The target was the mitochondrial single-stranded DNA-binding protein of the whitefly Bemisia tabaci, possibly represented by only one domain. The binder was a nanobody (VHH) of 114 residues, numbered sequentially rather than by an antibody scheme.

Target sequence: MFSQTVYNLISKGRPCFRNQFVRSFCSPVGSNVEKSINEVRLLGRVGAEPEKRGSEEHPVVTFQLATDTSYRNSAGEITQKTEWHRIAVFRPKLRDTVYDYLQKGKRVYVAGRISYGSMTTESGSTVNLCSIIADDIIFLHS

Starting nanobody: QVQLQESGGGLVQAGGSLRLSCAASGSKYSFDYMGWYRQAPGKQREFVAISIDRGTRYAGSVKGRFTISRDNAKNTVYLQMNSLEPEDTAVYYCNVGFFNYHYWGQGTQVTVSA

The site consisted mostly of strands and included target residues E51 to V60, a largely apolar patch around A88 and F90 bordered by R86, and a stretch around M119 and V127. Each variant was built on and compared with the best design so far, termed the template. All structures and changes in binding were computed, and none was measured.

## K28T/Y101F

In essence, K28T/Y101F left predicted binding as it was. In CDR1, K28 had only grazed target E56, and threonine made no lasting contact. In CDR3, F101 kept the packing against target H58 but lost the hydrogen bond, suggesting that the tyrosine hydroxyl was dispensable. Binder R57 gained contact with target V127. The starting design remained the template.

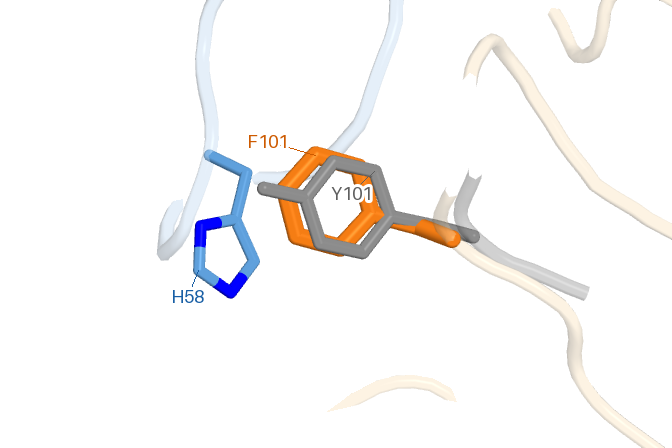
Y101F beside target H58, with the old side chain in gray, the new in orange and the target in blue. In every panel, a dashed line is a polar contact in that particular model; the description keeps to bonds found in a majority of the models.

## D32Q/Y101F

The net result of D32Q/Y101F was poorer predicted binding. D32 in CDR1 had formed salt bridges with target R53 and R86, which neutral glutamine cannot do. The variant could not be placed reliably, but the earlier tolerance of Y101F made D32Q the likelier cause.

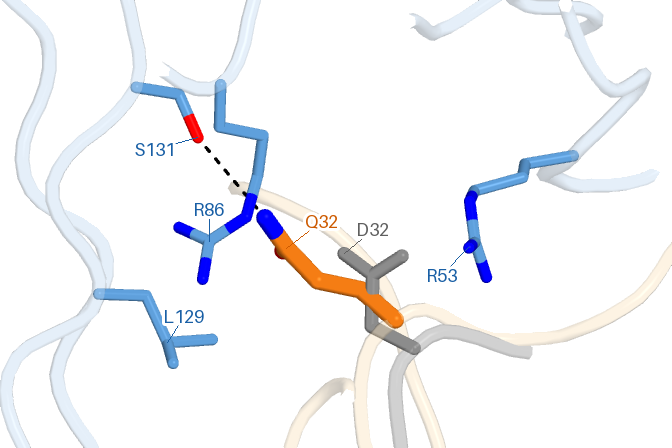
D32Q with target R53, R86, L129 and S131.

## S30P/N100S/Y101L

S30P/N100S/Y101L was classed as strongly affinity-reducing in the prediction, and its binding mode was uncertain. S30 had shared a backbone hydrogen bond with target G54, N100 had brushed target Y116 and G117, and Y101 had engaged target H58. Proline may have disturbed the backbone pairing, and leucine removed an aromatic ring, but the effects could not be separated.

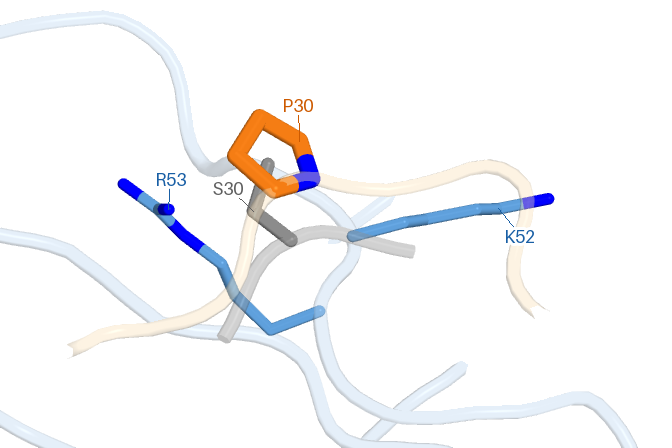
S30P with target K52 and R53.

## Y29V/F99L

Evaluation of Y29V/F99L suggested poorer predicted binding. Y29 had lain along target K52 to S55 and P59, while F99 had rested against target V60, R86, A88, F90 and S131. Smaller aliphatic side chains probably covered these surfaces less well, although no dependable structure showed this.

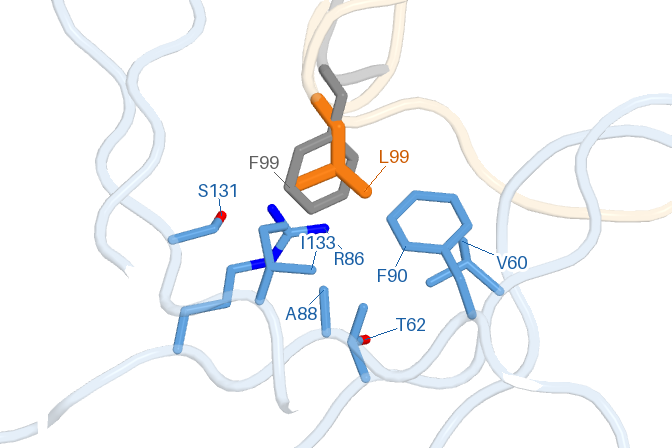
F99L among target V60, R86, A88, F90 and S131.

## F98N

As a result of F98N, computed affinity fell sharply. F98 in CDR3 had packed against target G54, S55 and H58. The new contacts were unresolved, but this single mutation implied that a small polar amide could not replace a ring lying against the loop.

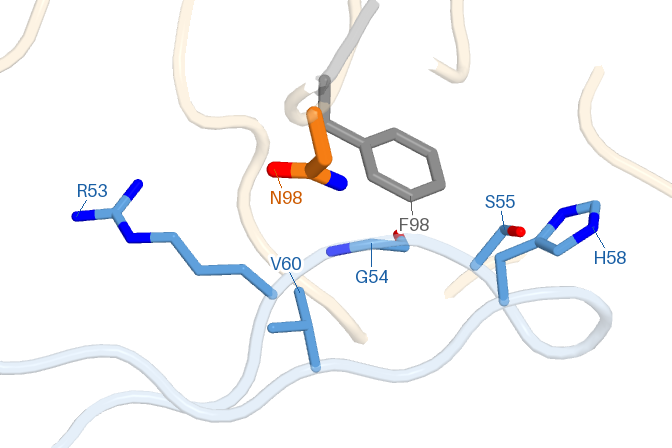
F98N near target G54, S55 and H58.

## Y101R

The Y101R variant was compared with the template, and its predicted binding was judged far worse. Tyrosine had both packed against and hydrogen-bonded to target H58, whereas the arginine variant had no trustworthy placement. A flexible, charged chain was presumably a poor partner for the histidine ring.

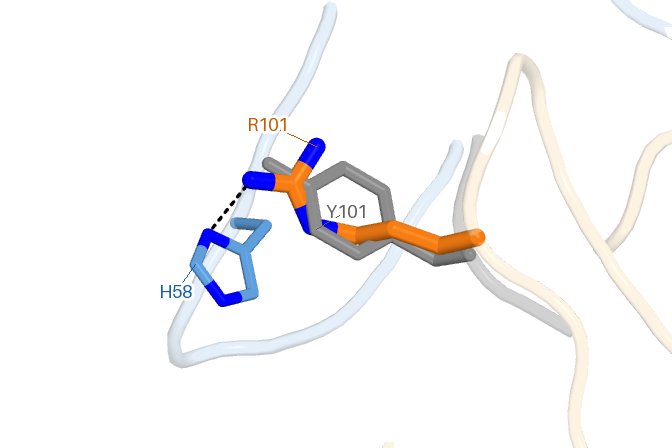
Y101R beside target H58.

## S27D/Y33K/F99V

The effect of S27D/Y33K/F99V was to reduce predicted binding greatly, leaving the complex ill defined. S27 had hydrogen-bonded to the backbone of target G54, Y33 had leaned on target M119, and F99 had covered the apolar patch. Either new charge, or the much smaller valine, could have been responsible.

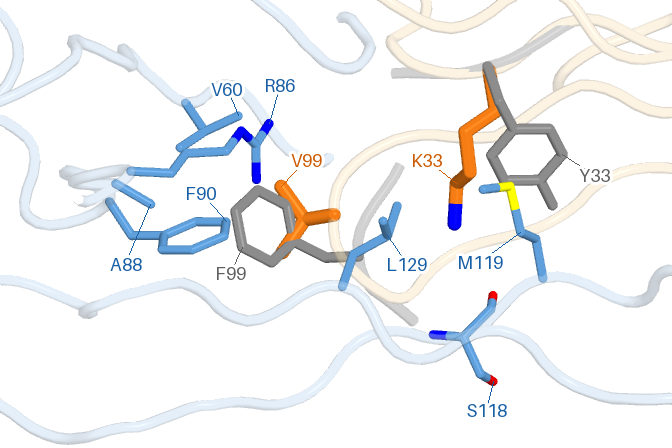
F99V and Y33K, laid onto the earlier design's pose, with target V60, A88, F90 and M119.

## D32W/Y58K

For D32W/Y58K, the overall prediction was poorer binding. The salt bridges from D32 to target R53 and R86 were given up, whereas binder Y58 in CDR2 had scarcely met target E122. Tryptophan may have been too bulky, but without a reliable structure this remained conjecture.

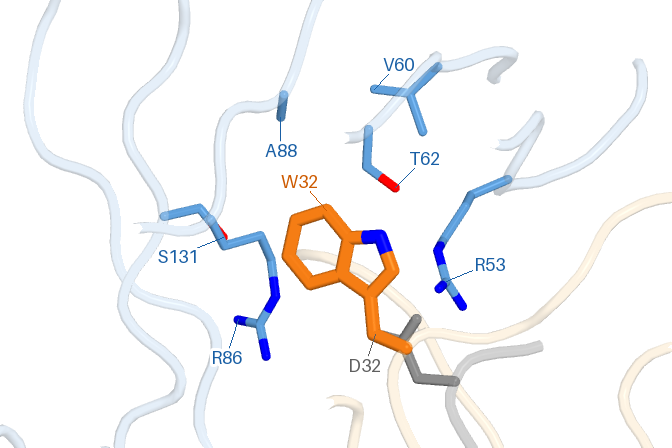
D32W among target R53, V60, T62 and R86.

## I52L/F98Y

I52L/F98Y was classed as affinity-enhancing in the prediction and became the template. Y98 kept a ring against target G54 and H58, reached V60, and added hydrogen bonds to target S55 and the backbones of S55 and H58. In CDR2, L52 only skimmed target M119, as isoleucine had, and also V127. The new hydrogen bonds offered the likelier explanation, although neither mutation was tested alone.

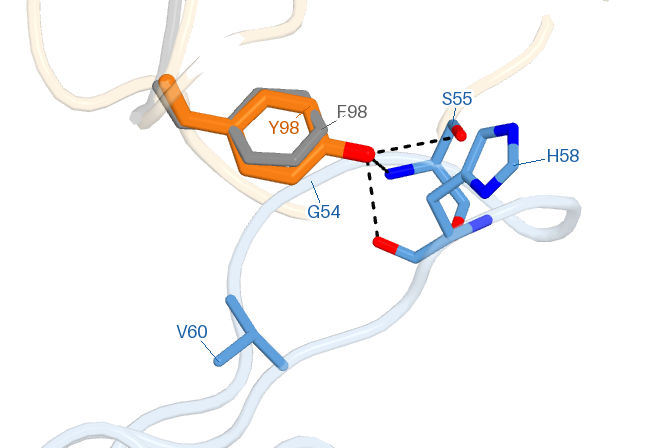
F98Y with target G54, S55, H58 and V60.

## S27M/Y98N

Assessment of S27M/Y98N pointed to much poorer predicted binding, with no credible arrangement of the complex. Methionine lacked the hydroxyl with which S27 had bonded to target G54. Asparagine removed the ring of Y98 from the same loop, so the result was consistent with that of F98N.

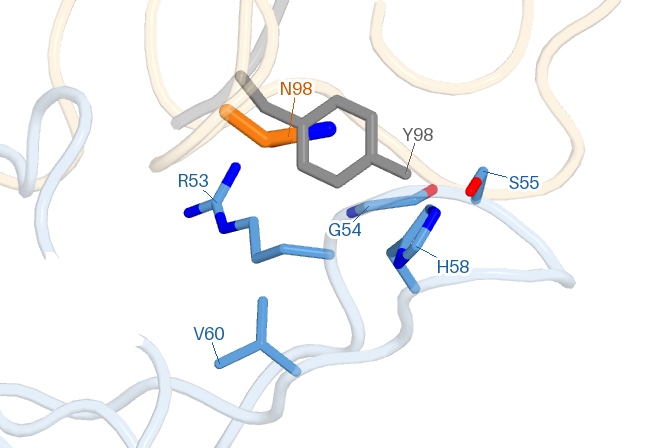
Y98N near target G54, S55, H58 and V60.

## Y101H

With Y101H, modelled affinity decreased steeply. Histidine still packed against target H58, as tyrosine had, and binder L52 gained packing against target M119. The contacts therefore did not explain the loss.

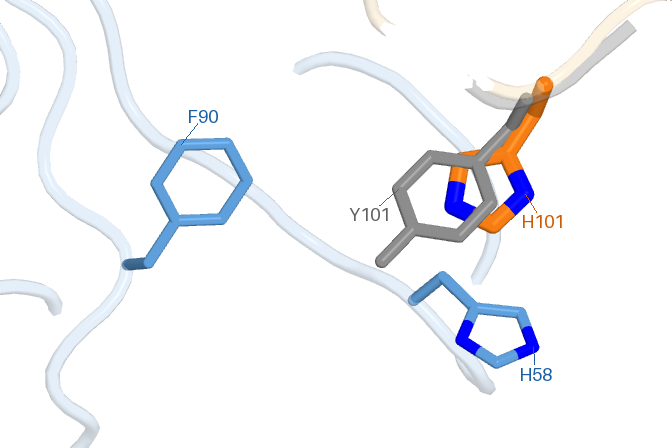
Y101H with target H58 and F90.

## Y98W

Set against the template, Y98W was predicted to bind far worse. Tryptophan lacked the hydroxyl that Y98 could offer to the loop at target S55 and H58. Its larger ring may also have fitted poorly in this template, but its position could not be established.

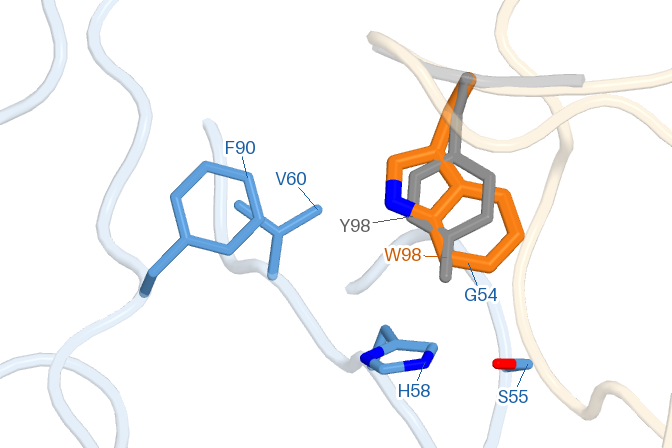
Y98W, laid onto the earlier design's pose, with target G54, S55, H58 and V60.

## S30R/Y98F/H102N

S30R/Y98F/H102N left computed binding essentially unchanged, and the template was retained. R30 kept the backbone bond to target G54 and gained a salt bridge with target E51, but lay against the like-charged target R53. F98 lost the tyrosine's hydrogen bonds, and N102 lost a marginal contact with target S118. Gains and losses may have cancelled.

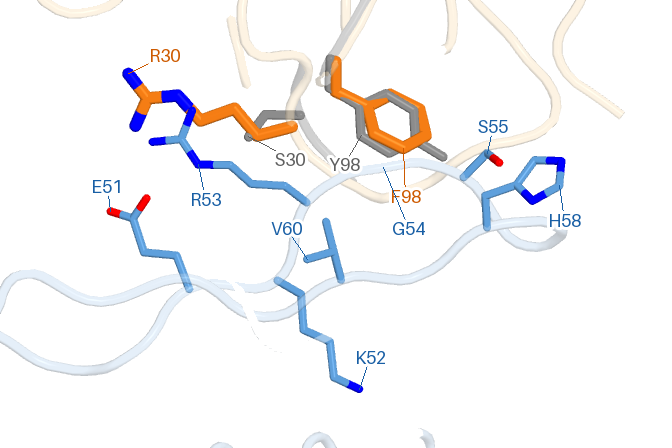
Y98F and S30R, with the old binder laid onto the new pose, near target E51, R53, G54 and H58.

## D53E/Y101K

The outcome of D53E/Y101K was much poorer predicted binding, and the new contacts were indeterminate. Binder D53 in CDR2 had formed a salt bridge with target R53, and glutamate kept the charge but lengthened its reach. Lysine replaced the ring against target H58 with a flexible cation, recalling Y101R, and may have sufficed to cause the loss.

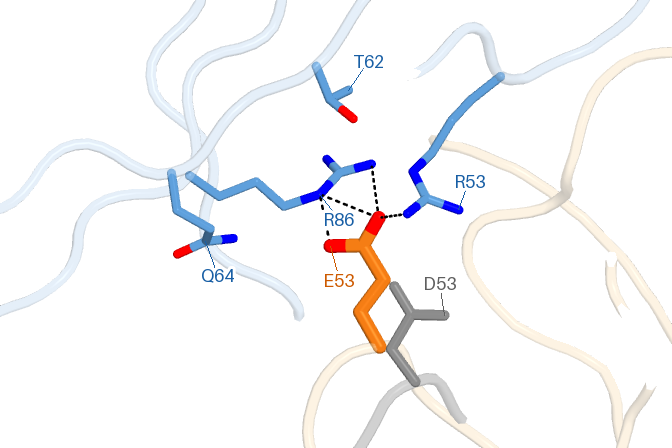
D53E with target R53, T62, Q64 and R86.

## F31D/F99Y/Y101N

The prediction marked F31D/F99Y/Y101N as strongly affinity-reducing and yielded no secure binding mode. F31 had made only slight contact with target R53. F99Y added a hydroxyl to the ring facing target A88 and F90, and Y101N removed the ring beside target H58. Any of these increases in polarity could have contributed.

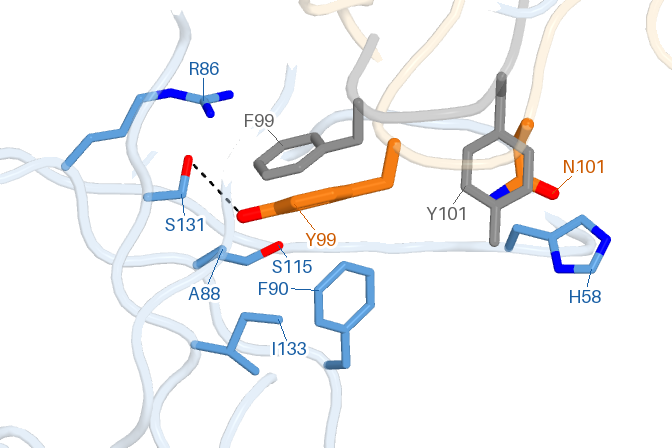
F99Y and Y101N with target H58, R86, A88 and F90.

## A59K/F99M

Modelling A59K/F99M suggested poorer binding to the target. A59 had been in faint contact with target E122, and lysine found no stable partner. M99 retained target A88, F90 and S131 and reached I133, but lost V60 and R86. The patch thus appeared to prefer a broad ring to a flexible chain, although F99M was not isolated.

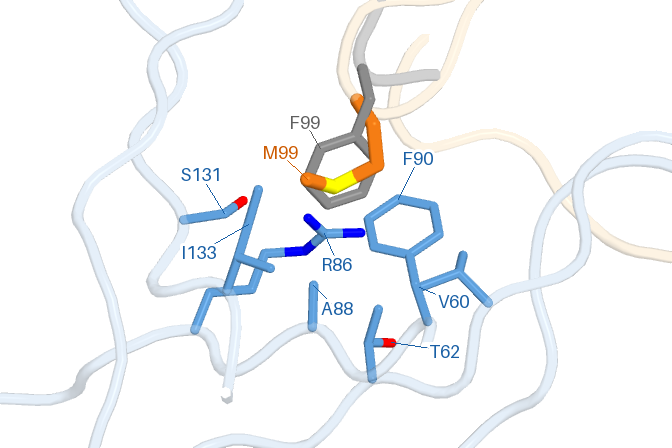
F99M among target V60, R86, A88, F90 and I133.

## D32L

Following D32L, predicted affinity increased, and the mutation was carried forward. Leucine exchanged the salt bridges with target R53 and R86 for packing against R86. Elsewhere in CDR1, K28 gained packing against target E56, Y29 a backbone hydrogen bond with target G54, and S30 a hydrogen bond to target R53. Binder D53 lost its salt bridge with target R53, Y98 its bond to the target S55 side chain, and F99 its contact with target R86.

A medium-sized apolar residue may have suited the aliphatic part of the arginine and let CDR1 settle, as polar glutamine and bulky tryptophan perhaps could not. Evidently, a pair of arginines did not require an acidic partner at this position.

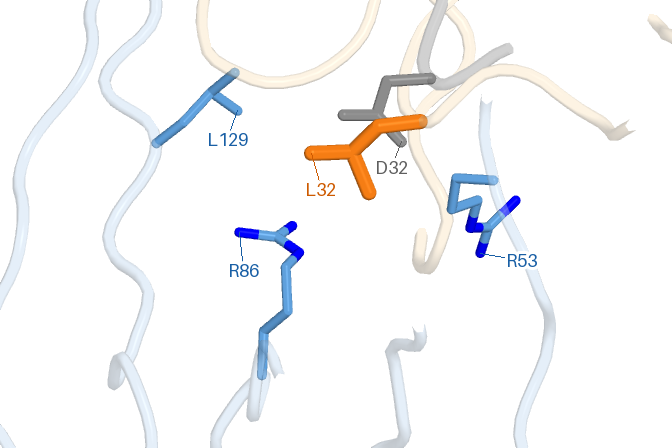
D32L with target R53, R86 and L129.

## Y29F/Y98W/Y101H

The Y29F/Y98W/Y101H variant was judged better in predicted binding than the template and replaced it. F29 kept the packing along target K52 to S55 and the backbone bond to G54, but lost E56. W98 lay against target G54 and S55 and kept the bond to the H58 backbone, giving up the S55 backbone bond and the packing against R53 and V60. H101 touched target H58 without the tyrosine's hydrogen bond, and binder Y37 lost contact with target M119.

These contacts did not account for the gain. Y98W and Y101H had each been strongly unfavorable alone in the previous template, so their effects probably depended on each other, on F29 or on L32.

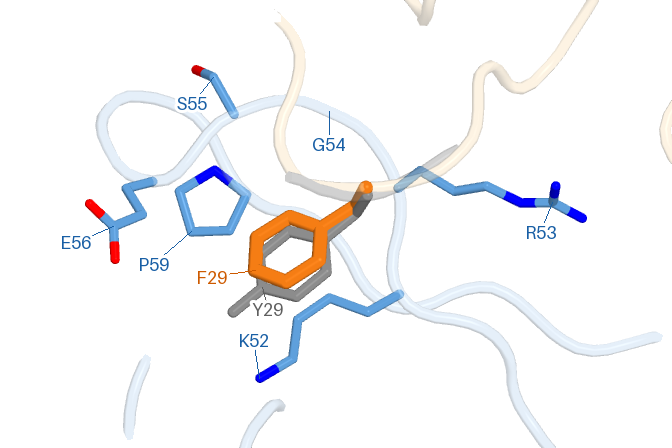
Y29F along target K52, R53, G54, S55, E56 and P59.

## The final design and the preferences of the site

The best design carried Y29F/D32L/I52L/F98W/Y101H relative to the start. It was predicted to bind far better than the starting nanobody, with a confidently modelled interface.

Final nanobody: QVQLQESGGGLVQAGGSLRLSCAASGSKFSFLYMGWYRQAPGKQREFVAISLDRGTRYAGSVKGRFTISRDNAKNTVYLQMNSLEPEDTAVYYCNVGWFNHHYWGQGTQVTVSA

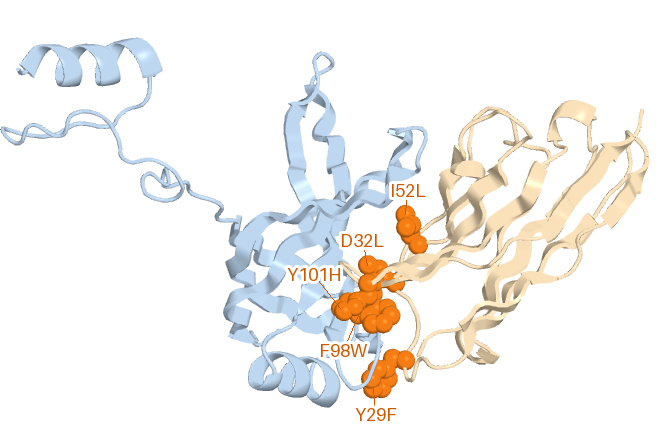
The whole final complex, with the target in pale blue, the binder in pale orange and side chains that differ from the start as orange spheres.

The predictions favored a CDR1 that followed target K52 to E56, with a hydrogen-bonding serine at binder position 27, an aromatic ring at 29, and backbone bonds from 29 and 30 to target G54. At 32, leucine against target R86 was preferred to aspartate, and binder D53 supplied the salt bridge to that arginine in the final model. Binder Y33, F47, I50 and L52 provided apolar cover for target M119, V127 and L129.

In CDR3, the predictions favored rings at 98 against the target G54 to H58 loop, at 99 on the apolar patch, and at 101 beside target H58. Phenylalanine was preferred at 99, although it was only ever replaced alongside other mutations. Tyrosine served at 98 and 101, whereas tryptophan and histidine, respectively, succeeded only in the final combination. The changes to avoid were asparagine at 98, arginine at 101 and, on the weaker evidence of combined mutations, other non-aromatic residues at 101, proline at 30, and glutamine or tryptophan at 32.